Target, an antibiotic biosynthesis monooxygenase: MIARMWRGPVRKAQKQAYIEYLKETGLSDYAHTSGNRGVWLLCQDKGAEVEFTTLTLWDSIESIKAFAGEDYERARYYPRDREFLTRFDPKVEHFEVVEVAPR

Starting design, a 91-residue minibinder: GVSYDSLSDEAKEAILDLFEEEGINLNEFFPTKSPELRRRQRRLRHRGRRLSDDEMYELVKKAAEKVKDPEAKAMLEKHVEFYEWIREQLQ

Here is the predicted structure of the unmutated complex.
């Protein structure tokens, strides 16, 4: 199982607007994608900015490629992201999930 | 910025018709608020895979040259400018 993590900061005043933007662009579509096992949209107050994290879990790199394309480590940005994001990282991080502890 | 959802019905249809003619899912380019449009567009698969950034850029550029509606053209031209700008940022 692979974890996929993207981070993007926005100005603090735009926190709520960015949350609504992400909801409008179909966060639920991740959960309906074959091979996806979970989607978390997280945020952290950094003072002048709020840093958002999209954390997703996937069965395999192949399921991620079906979602993100062959160049799956490359971040993809859309025009409206420019209205919000103060930093544009070129890469999305991927992690092997070593263990998920039972509850 | 100008979004697809803010366009006139005529401009929206002009863009939708062009992208459907090419077999391209509009949501790959212009995230929309409409759940119905998202369902309609999910059937469109460009070669059964997600488009690369270069493929997206060239298609938006072609669409901007081809579309007649001035509002739709202006929106597509702003997206072309964005793709050029983001390529510079990620180098």
């Amino acid at each position: 199982m692979i974890a996929r993590m993207w981070r993007g900061p926005v100005r603090k005043a735009q926190k709520q607007a960015y949350i609504e933007y992400l909801k409008e662009t179909g966060l639920s579509d991740y959960a309906h994608t074959s091979g996806n096992r979970g989607v978390w949209l997280l945020c952290q107050d950094k003072g002048a900015e709020v840093e958002f994290t999209t954390l997703t879990l996937w069965d395999s790199i192949e399921s991620i490629k079906a979602f993100a394309g062959e160049d799956y480590e490359r971040a993809r940005y859309y025009p409206r992201d420019r209205e919000f994001l103060t930093r544009f990282d070129p890469k999305v991080e991927h992690f092997e999930v070593v263990e998920v502890a039972p509850r | 910025g100008v979004s697809y959802d803010s366009l006139s019905d005529e401009a929206k249809e002009a863009i939708l018709d062009l992208f459907e003619e090419e077999g391209i899912n509009l949501n790959e380019f212009f995230p929309t608020k409409s759940p119905e449009l998202r369902r309609r567009q999910r059937r469109l698969r460009h070669r059964g895979r997600r488009l690369s950034d270069d493929e997206m850029y060239e298609l938006v550029k072609k669409a901007a040259e081809k579309v007649k509606d001035p509002e739709a053209k202006a929106m597509l031209e702003k997206h072309v400018e964005f793709y050029e700008w983001i390529r510079e940022q990620l180098q």

The site centres on a target loop carrying R76, Y77 and Y78, followed by a helix with P79 and R82. F88 and P90 add hydrophobic surface, and the site extends to F67, A68, E24 and T25. At the start, the binder's fourth helix lays H79, F82, W85, I86 and L90 across the area from target P79 to F88. Binder R50, L51, D53 and M56 gather around target R76, while binder P31 and K33 reach target T25 and E24, respectively.

All structures and binding outcomes here come from computation, with nothing measured. Each trial mutates the template, the best binder so far, and is compared with it.

Trial 1, E81Q, gives a predicted loss. Binder E81 lies in the fourth helix without a lasting target contact, yet the glutamine variant cannot be placed reliably on the target. The contacts do not explain this.

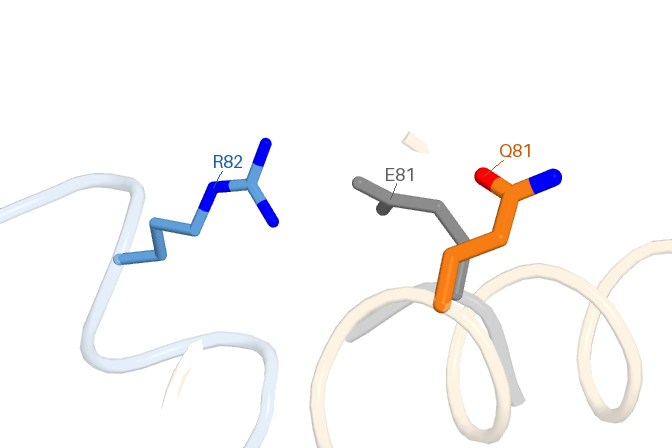
E81Q near target R82, with the old side chain in gray, the new one in orange and the target in blue. The close-ups each come from a single predicted structure, whose polar contacts are dashed; the description keeps to bonds found in a majority of the models.

In trial 2, S3N underperforms in silico. The binder's loop serine only grazes target R80, and with asparagine the binding mode becomes uncertain. So light a contact offers little explanation.

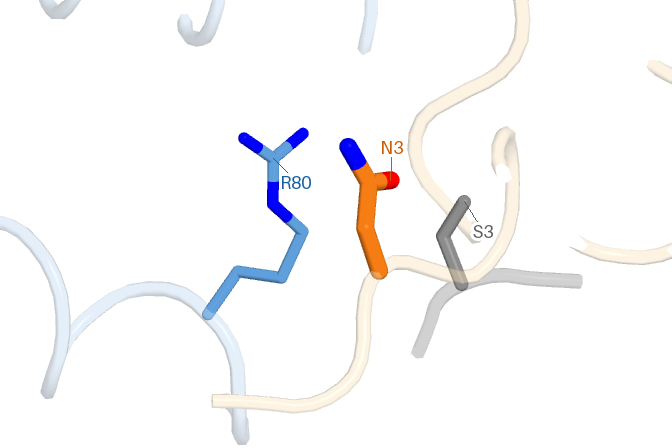
S3N beside target R80.

Trial 3 makes K33I+F82H, and the modelled interaction gets weaker. In the template, loop residue K33 forms a salt bridge with target E24, and binder F82 rests among target Y77, Y78, P79 and R82. The variant has no dependable placement. Isoleucine cannot form the salt bridge and histidine is more polar than phenylalanine, so either mutation could be responsible.

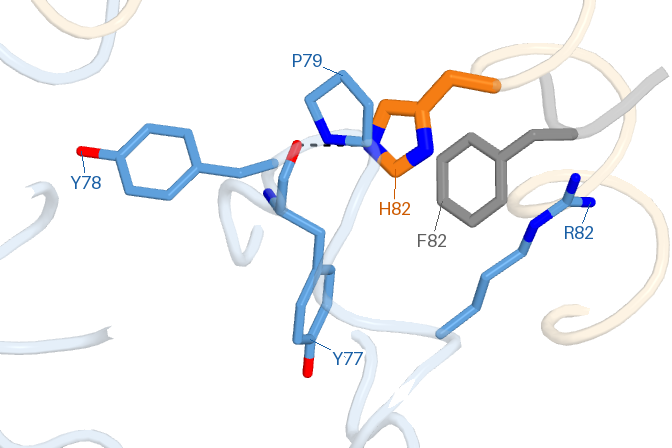
F82H among target Y77, Y78, P79 and R82.

For E81S in trial 4, the predicted effect is negative. As with glutamine, no convincing complex emerges. Both replacements remove a negative charge that has no steady partner on the target, so E81 may support the binder's own fold or charge balance.

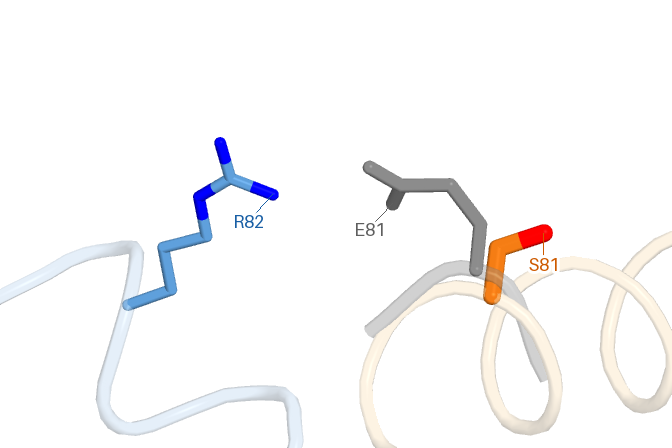
E81S near target R82.

Trial 5, R50L+H79F, brings a predicted gain. Binder R50, in a loop, hydrogen-bonds to the backbone of target F67 but holds its positive charge close to target R76. Leucine keeps contact with target F67 and A68 without that charge. In the fourth helix, phenylalanine takes over the histidine's contact with target P79.

Less repulsion and a more hydrophobic ring against proline are both plausible causes, and this trial cannot separate them. Elsewhere, binder F29 and P31 gain contacts with target P79 and E24, respectively, while binder D53 loses its salt bridge to target R76. Both mutations enter the template.

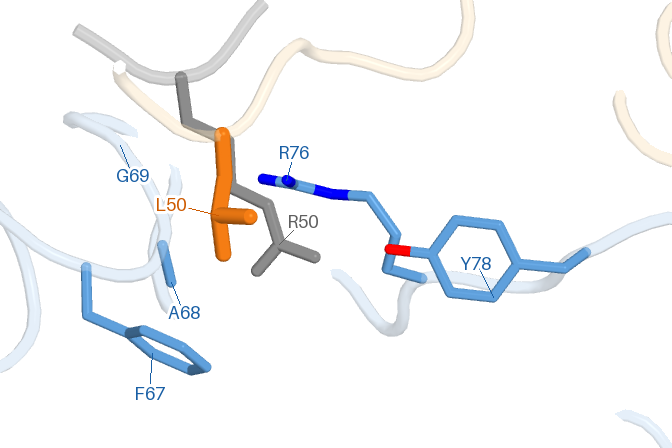
R50L with target F67, A68, G69, R76 and Y78.

With D53N in trial 6, the modelled interaction gets stronger. The aspartate, in the binder's third helix, now only brushes target A75, R76 and Y77. Asparagine forms hydrogen bonds to the backbone of target A75 and Y77. Its amide can donate hydrogen bonds as well as accept them, which probably suits this stretch of backbone better than a carboxylate does. Binder L50 loses contact with target A68, but D53N is carried forward.

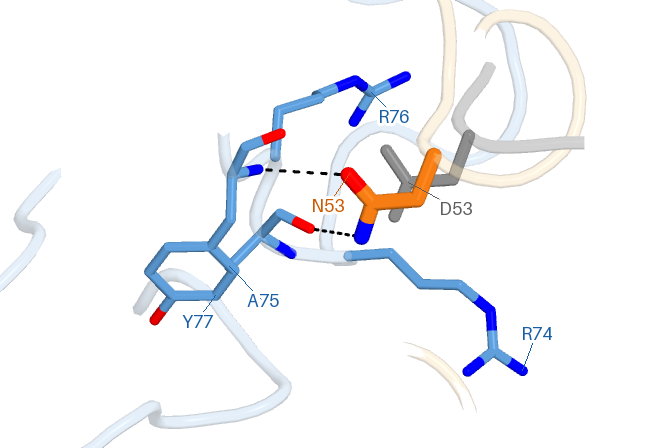
D53N alongside target R74, A75, R76 and Y77.

F82L, in trial 7, produces a large predicted loss. Leucine still reaches target P79 and R82 but gives up the phenylalanine's contacts with target Y77 and Y78. Binder L50 regains target A68, which does not compensate. Hydrophobic character alone seems insufficient at binder position 82, where a broad, flat ring can span both the target's loop and its helix.

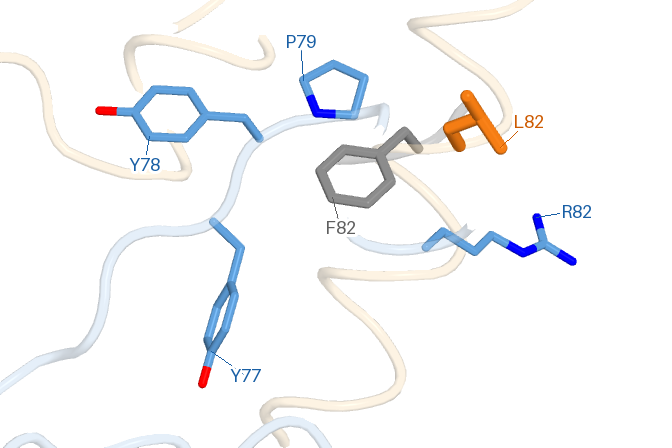
F82L with target Y77, Y78, P79 and R82.

Trial 8, F29I+L50V, leaves predicted binding essentially unchanged. At binder loop position 29, isoleucine keeps target P79 but loses Y78. Valine at binder position 50 preserves the main-chain hydrogen bond with target F67 and the contacts with F67 and R76, and adds target Y30 and A68. Meanwhile binder R45 loses a salt bridge to target D29, and binder D5 comes near the similarly charged target E24. These changes may cancel, and neither mutation is kept.

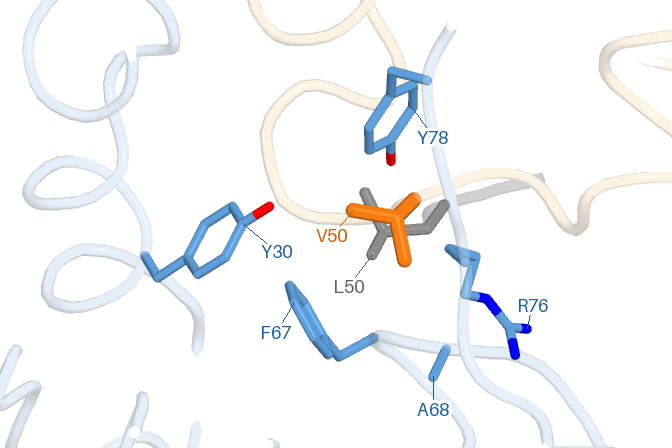
L50V with target Y30, F67, A68, R76 and Y78.

In trial 9, S52M underperforms badly in silico. This loop serine makes only glancing contact with target R76, and the methionine variant finds no reliable fit. Since it lies between binder L50 and N53, a longer side chain might disturb the segment that holds both against the target's backbone.

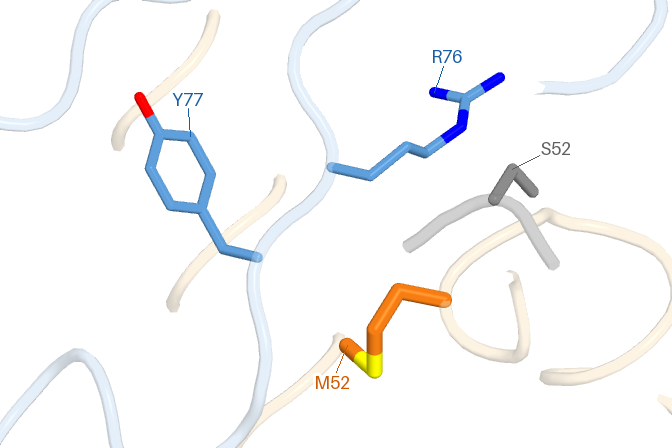
S52M near target R76 and Y77.

Trial 10 combines R38N+F82M, with a strongly negative predicted effect. Binder R38, in the second helix, only skims target E24, whereas binder F82 is central to the interface. The variant's placement is too uncertain to read new contacts from. Losing the aromatic ring is the likelier cause, given F82L, although R38N may contribute.

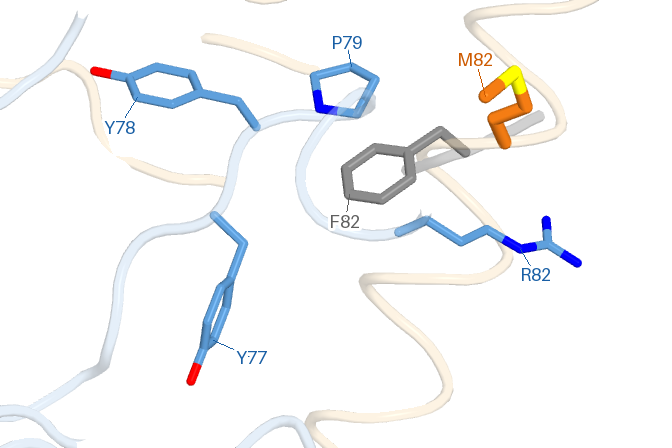
F82M with target Y77, Y78, P79 and R82.

R39E, in trial 11, outperforms the template in silico. Neither residue at this second-helix position keeps a contact with the target, so the effect appears indirect. A binder loop changes its contacts: N27 now lies against target Y78 and hydrogen-bonds to it, and binder E28 meets target P79 while giving up a hydrogen bond to target Y30. Binder F29 and P31 lose target P79 and E24, respectively. The charge reversal may favor this arrangement, though the contacts do not show how. R39E joins the template.

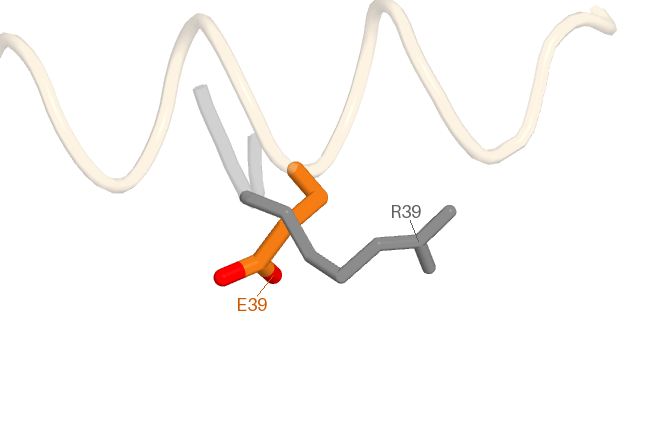
R39E, with no target residue close enough to be drawn.

Trial 12 introduces F79M+W85F, and the modelled interaction gets much weaker. Both fourth-helix positions keep their partners, with methionine on target P79 and the new phenylalanine on target R82 and F88. Elsewhere, binder N27 lets go of target Y78 and binder Y4 of target R80, while binder P31 and L50 pick up target T25 and R76, respectively. Reduced aromatic surface may make for a poorer fit, but this trial alone cannot divide the loss between the mutations.

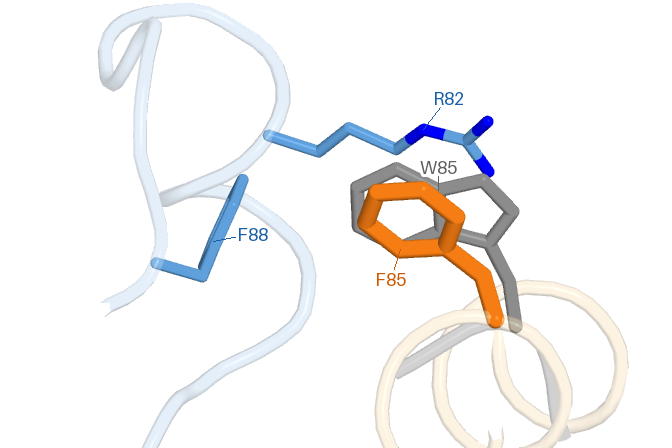
W85F beside target R82 and F88.

Trial 13, E36R, gives a predicted loss. This second-helix position has no persistent target contact before or after. The links from binder N27 to target Y78 and from binder E28 to target P79 disappear. New contacts, including a salt bridge from binder R42 to target D29, do not make up the difference. Together with R39E, this suggests that positive charge is unfavorable in this part of the helix.

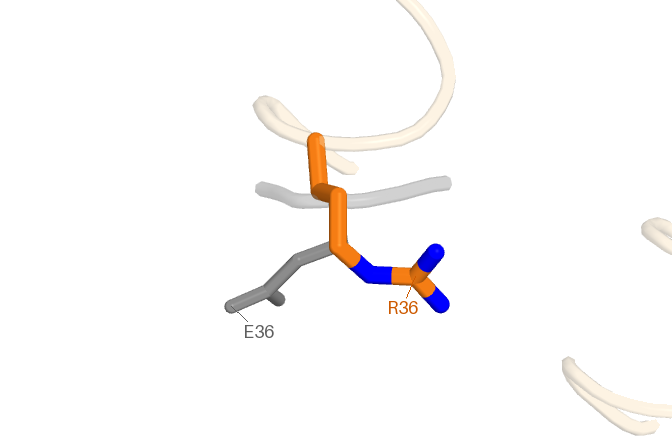
E36R, with no target residue within drawing range.

In trial 14, G48Q weakens the modelled interaction. Neither glycine nor glutamine holds on to the target from this loop, but binder N27 loses target Y78 and binder Y4 loses target R80. Glycine may allow a backbone shape that glutamine adopts less easily.

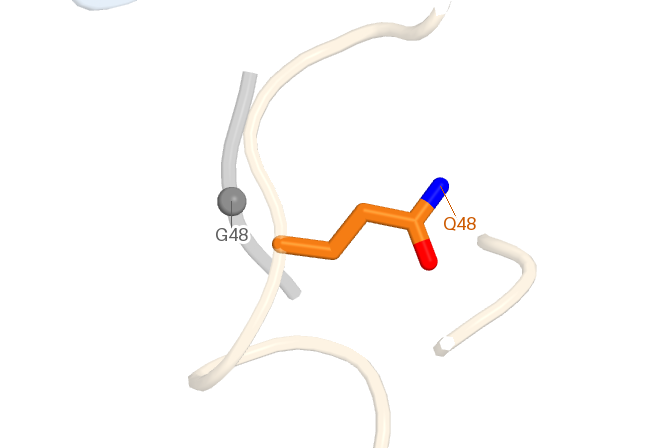
G48Q, with no target residue near enough to show.

Trial 15 is Y83E, and the predicted loss is large. From the fourth helix, binder Y83 hydrogen-bonds to the backbone of target Y77 and leans on target P79. With glutamate, no trustworthy complex is predicted. A shorter, charged side chain probably replaces neither the ring against proline nor the reach of the hydroxyl.

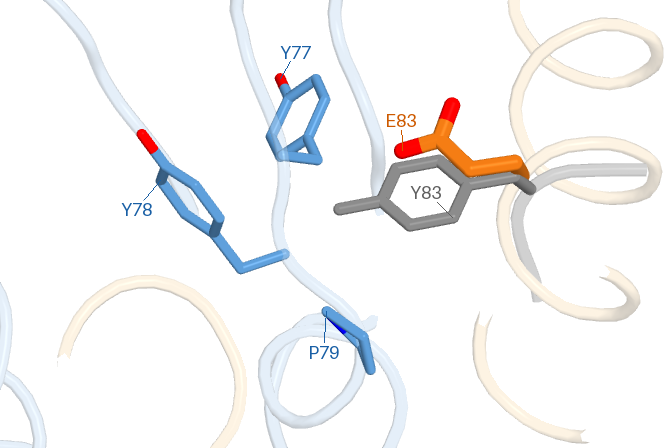
Y83E with target Y77, Y78 and P79.

F79M alone, in trial 16, underperforms in silico. Methionine touches target P79 just as phenylalanine does, so the contacts do not explain the difference, though a flat ring may cover proline better than a flexible chain. The loss is smaller than for F79M+W85F on the same template, suggesting that W85F adds a cost in that pair.

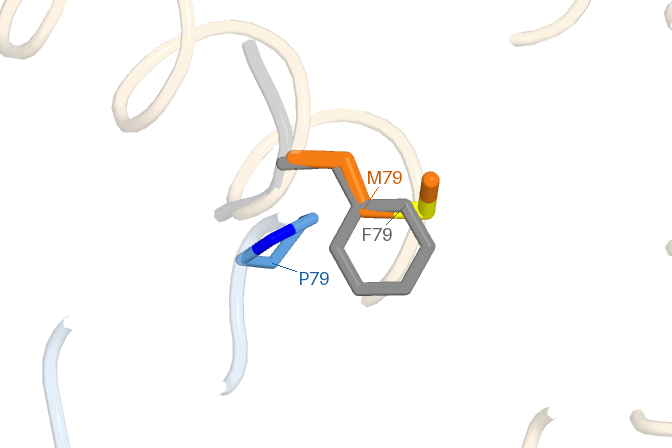
F79M against target P79.

The best design is the template made in trial 11, which carries R39E+R50L+D53N+H79F. It far outperforms the starting design in silico, and its interface is predicted with confidence.

Final sequence: GVSYDSLSDEAKEAILDLFEEEGINLNEFFPTKSPELRERQRRLRHRGRLLSNDEMYELVKKAAEKVKDPEAKAMLEKFVEFYEWIREQLQ

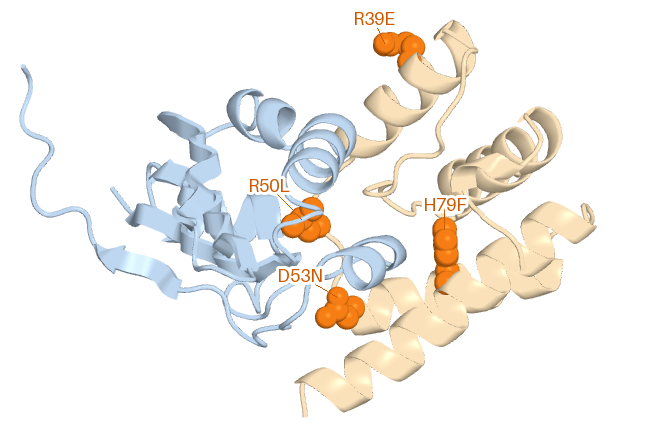
The final complex, with the target in pale blue, the binder in pale orange and the side chains that differ from the start as orange spheres.

Against this target, the predictions favor a helix with an aromatic, hydrophobic face. Binder F82 spans target Y77, Y78, P79 and R82, while binder F79 and Y83 cover target P79, the tyrosine also bonding to the target's backbone. Binder W85 meets target R82 and F88, and binder I86 and L90, which are never varied, continue the surface over target Y77 and F88.

Near target R76, the predictions favor neutral side chains: leucine, or possibly valine, at binder position 50 against target F67 and A68, and asparagine at binder position 53 to bond with the backbone of target A75 and Y77. Further hydrogen bonds run from binder N27, E28, R45 and H46 to target Y78, R80, E24 and D29, respectively. Away from the interface, glutamate is preferred to arginine at binder positions 36 and 39.

The predictions argue against removing or shrinking the aromatic rings at binder positions 79, 82, 83 and probably 85, and they hint that positive charge beside target R76 is best avoided. They also favor keeping binder S3, G48, S52 and E81, where every replacement tried brings a predicted loss despite little or no direct contact with the target.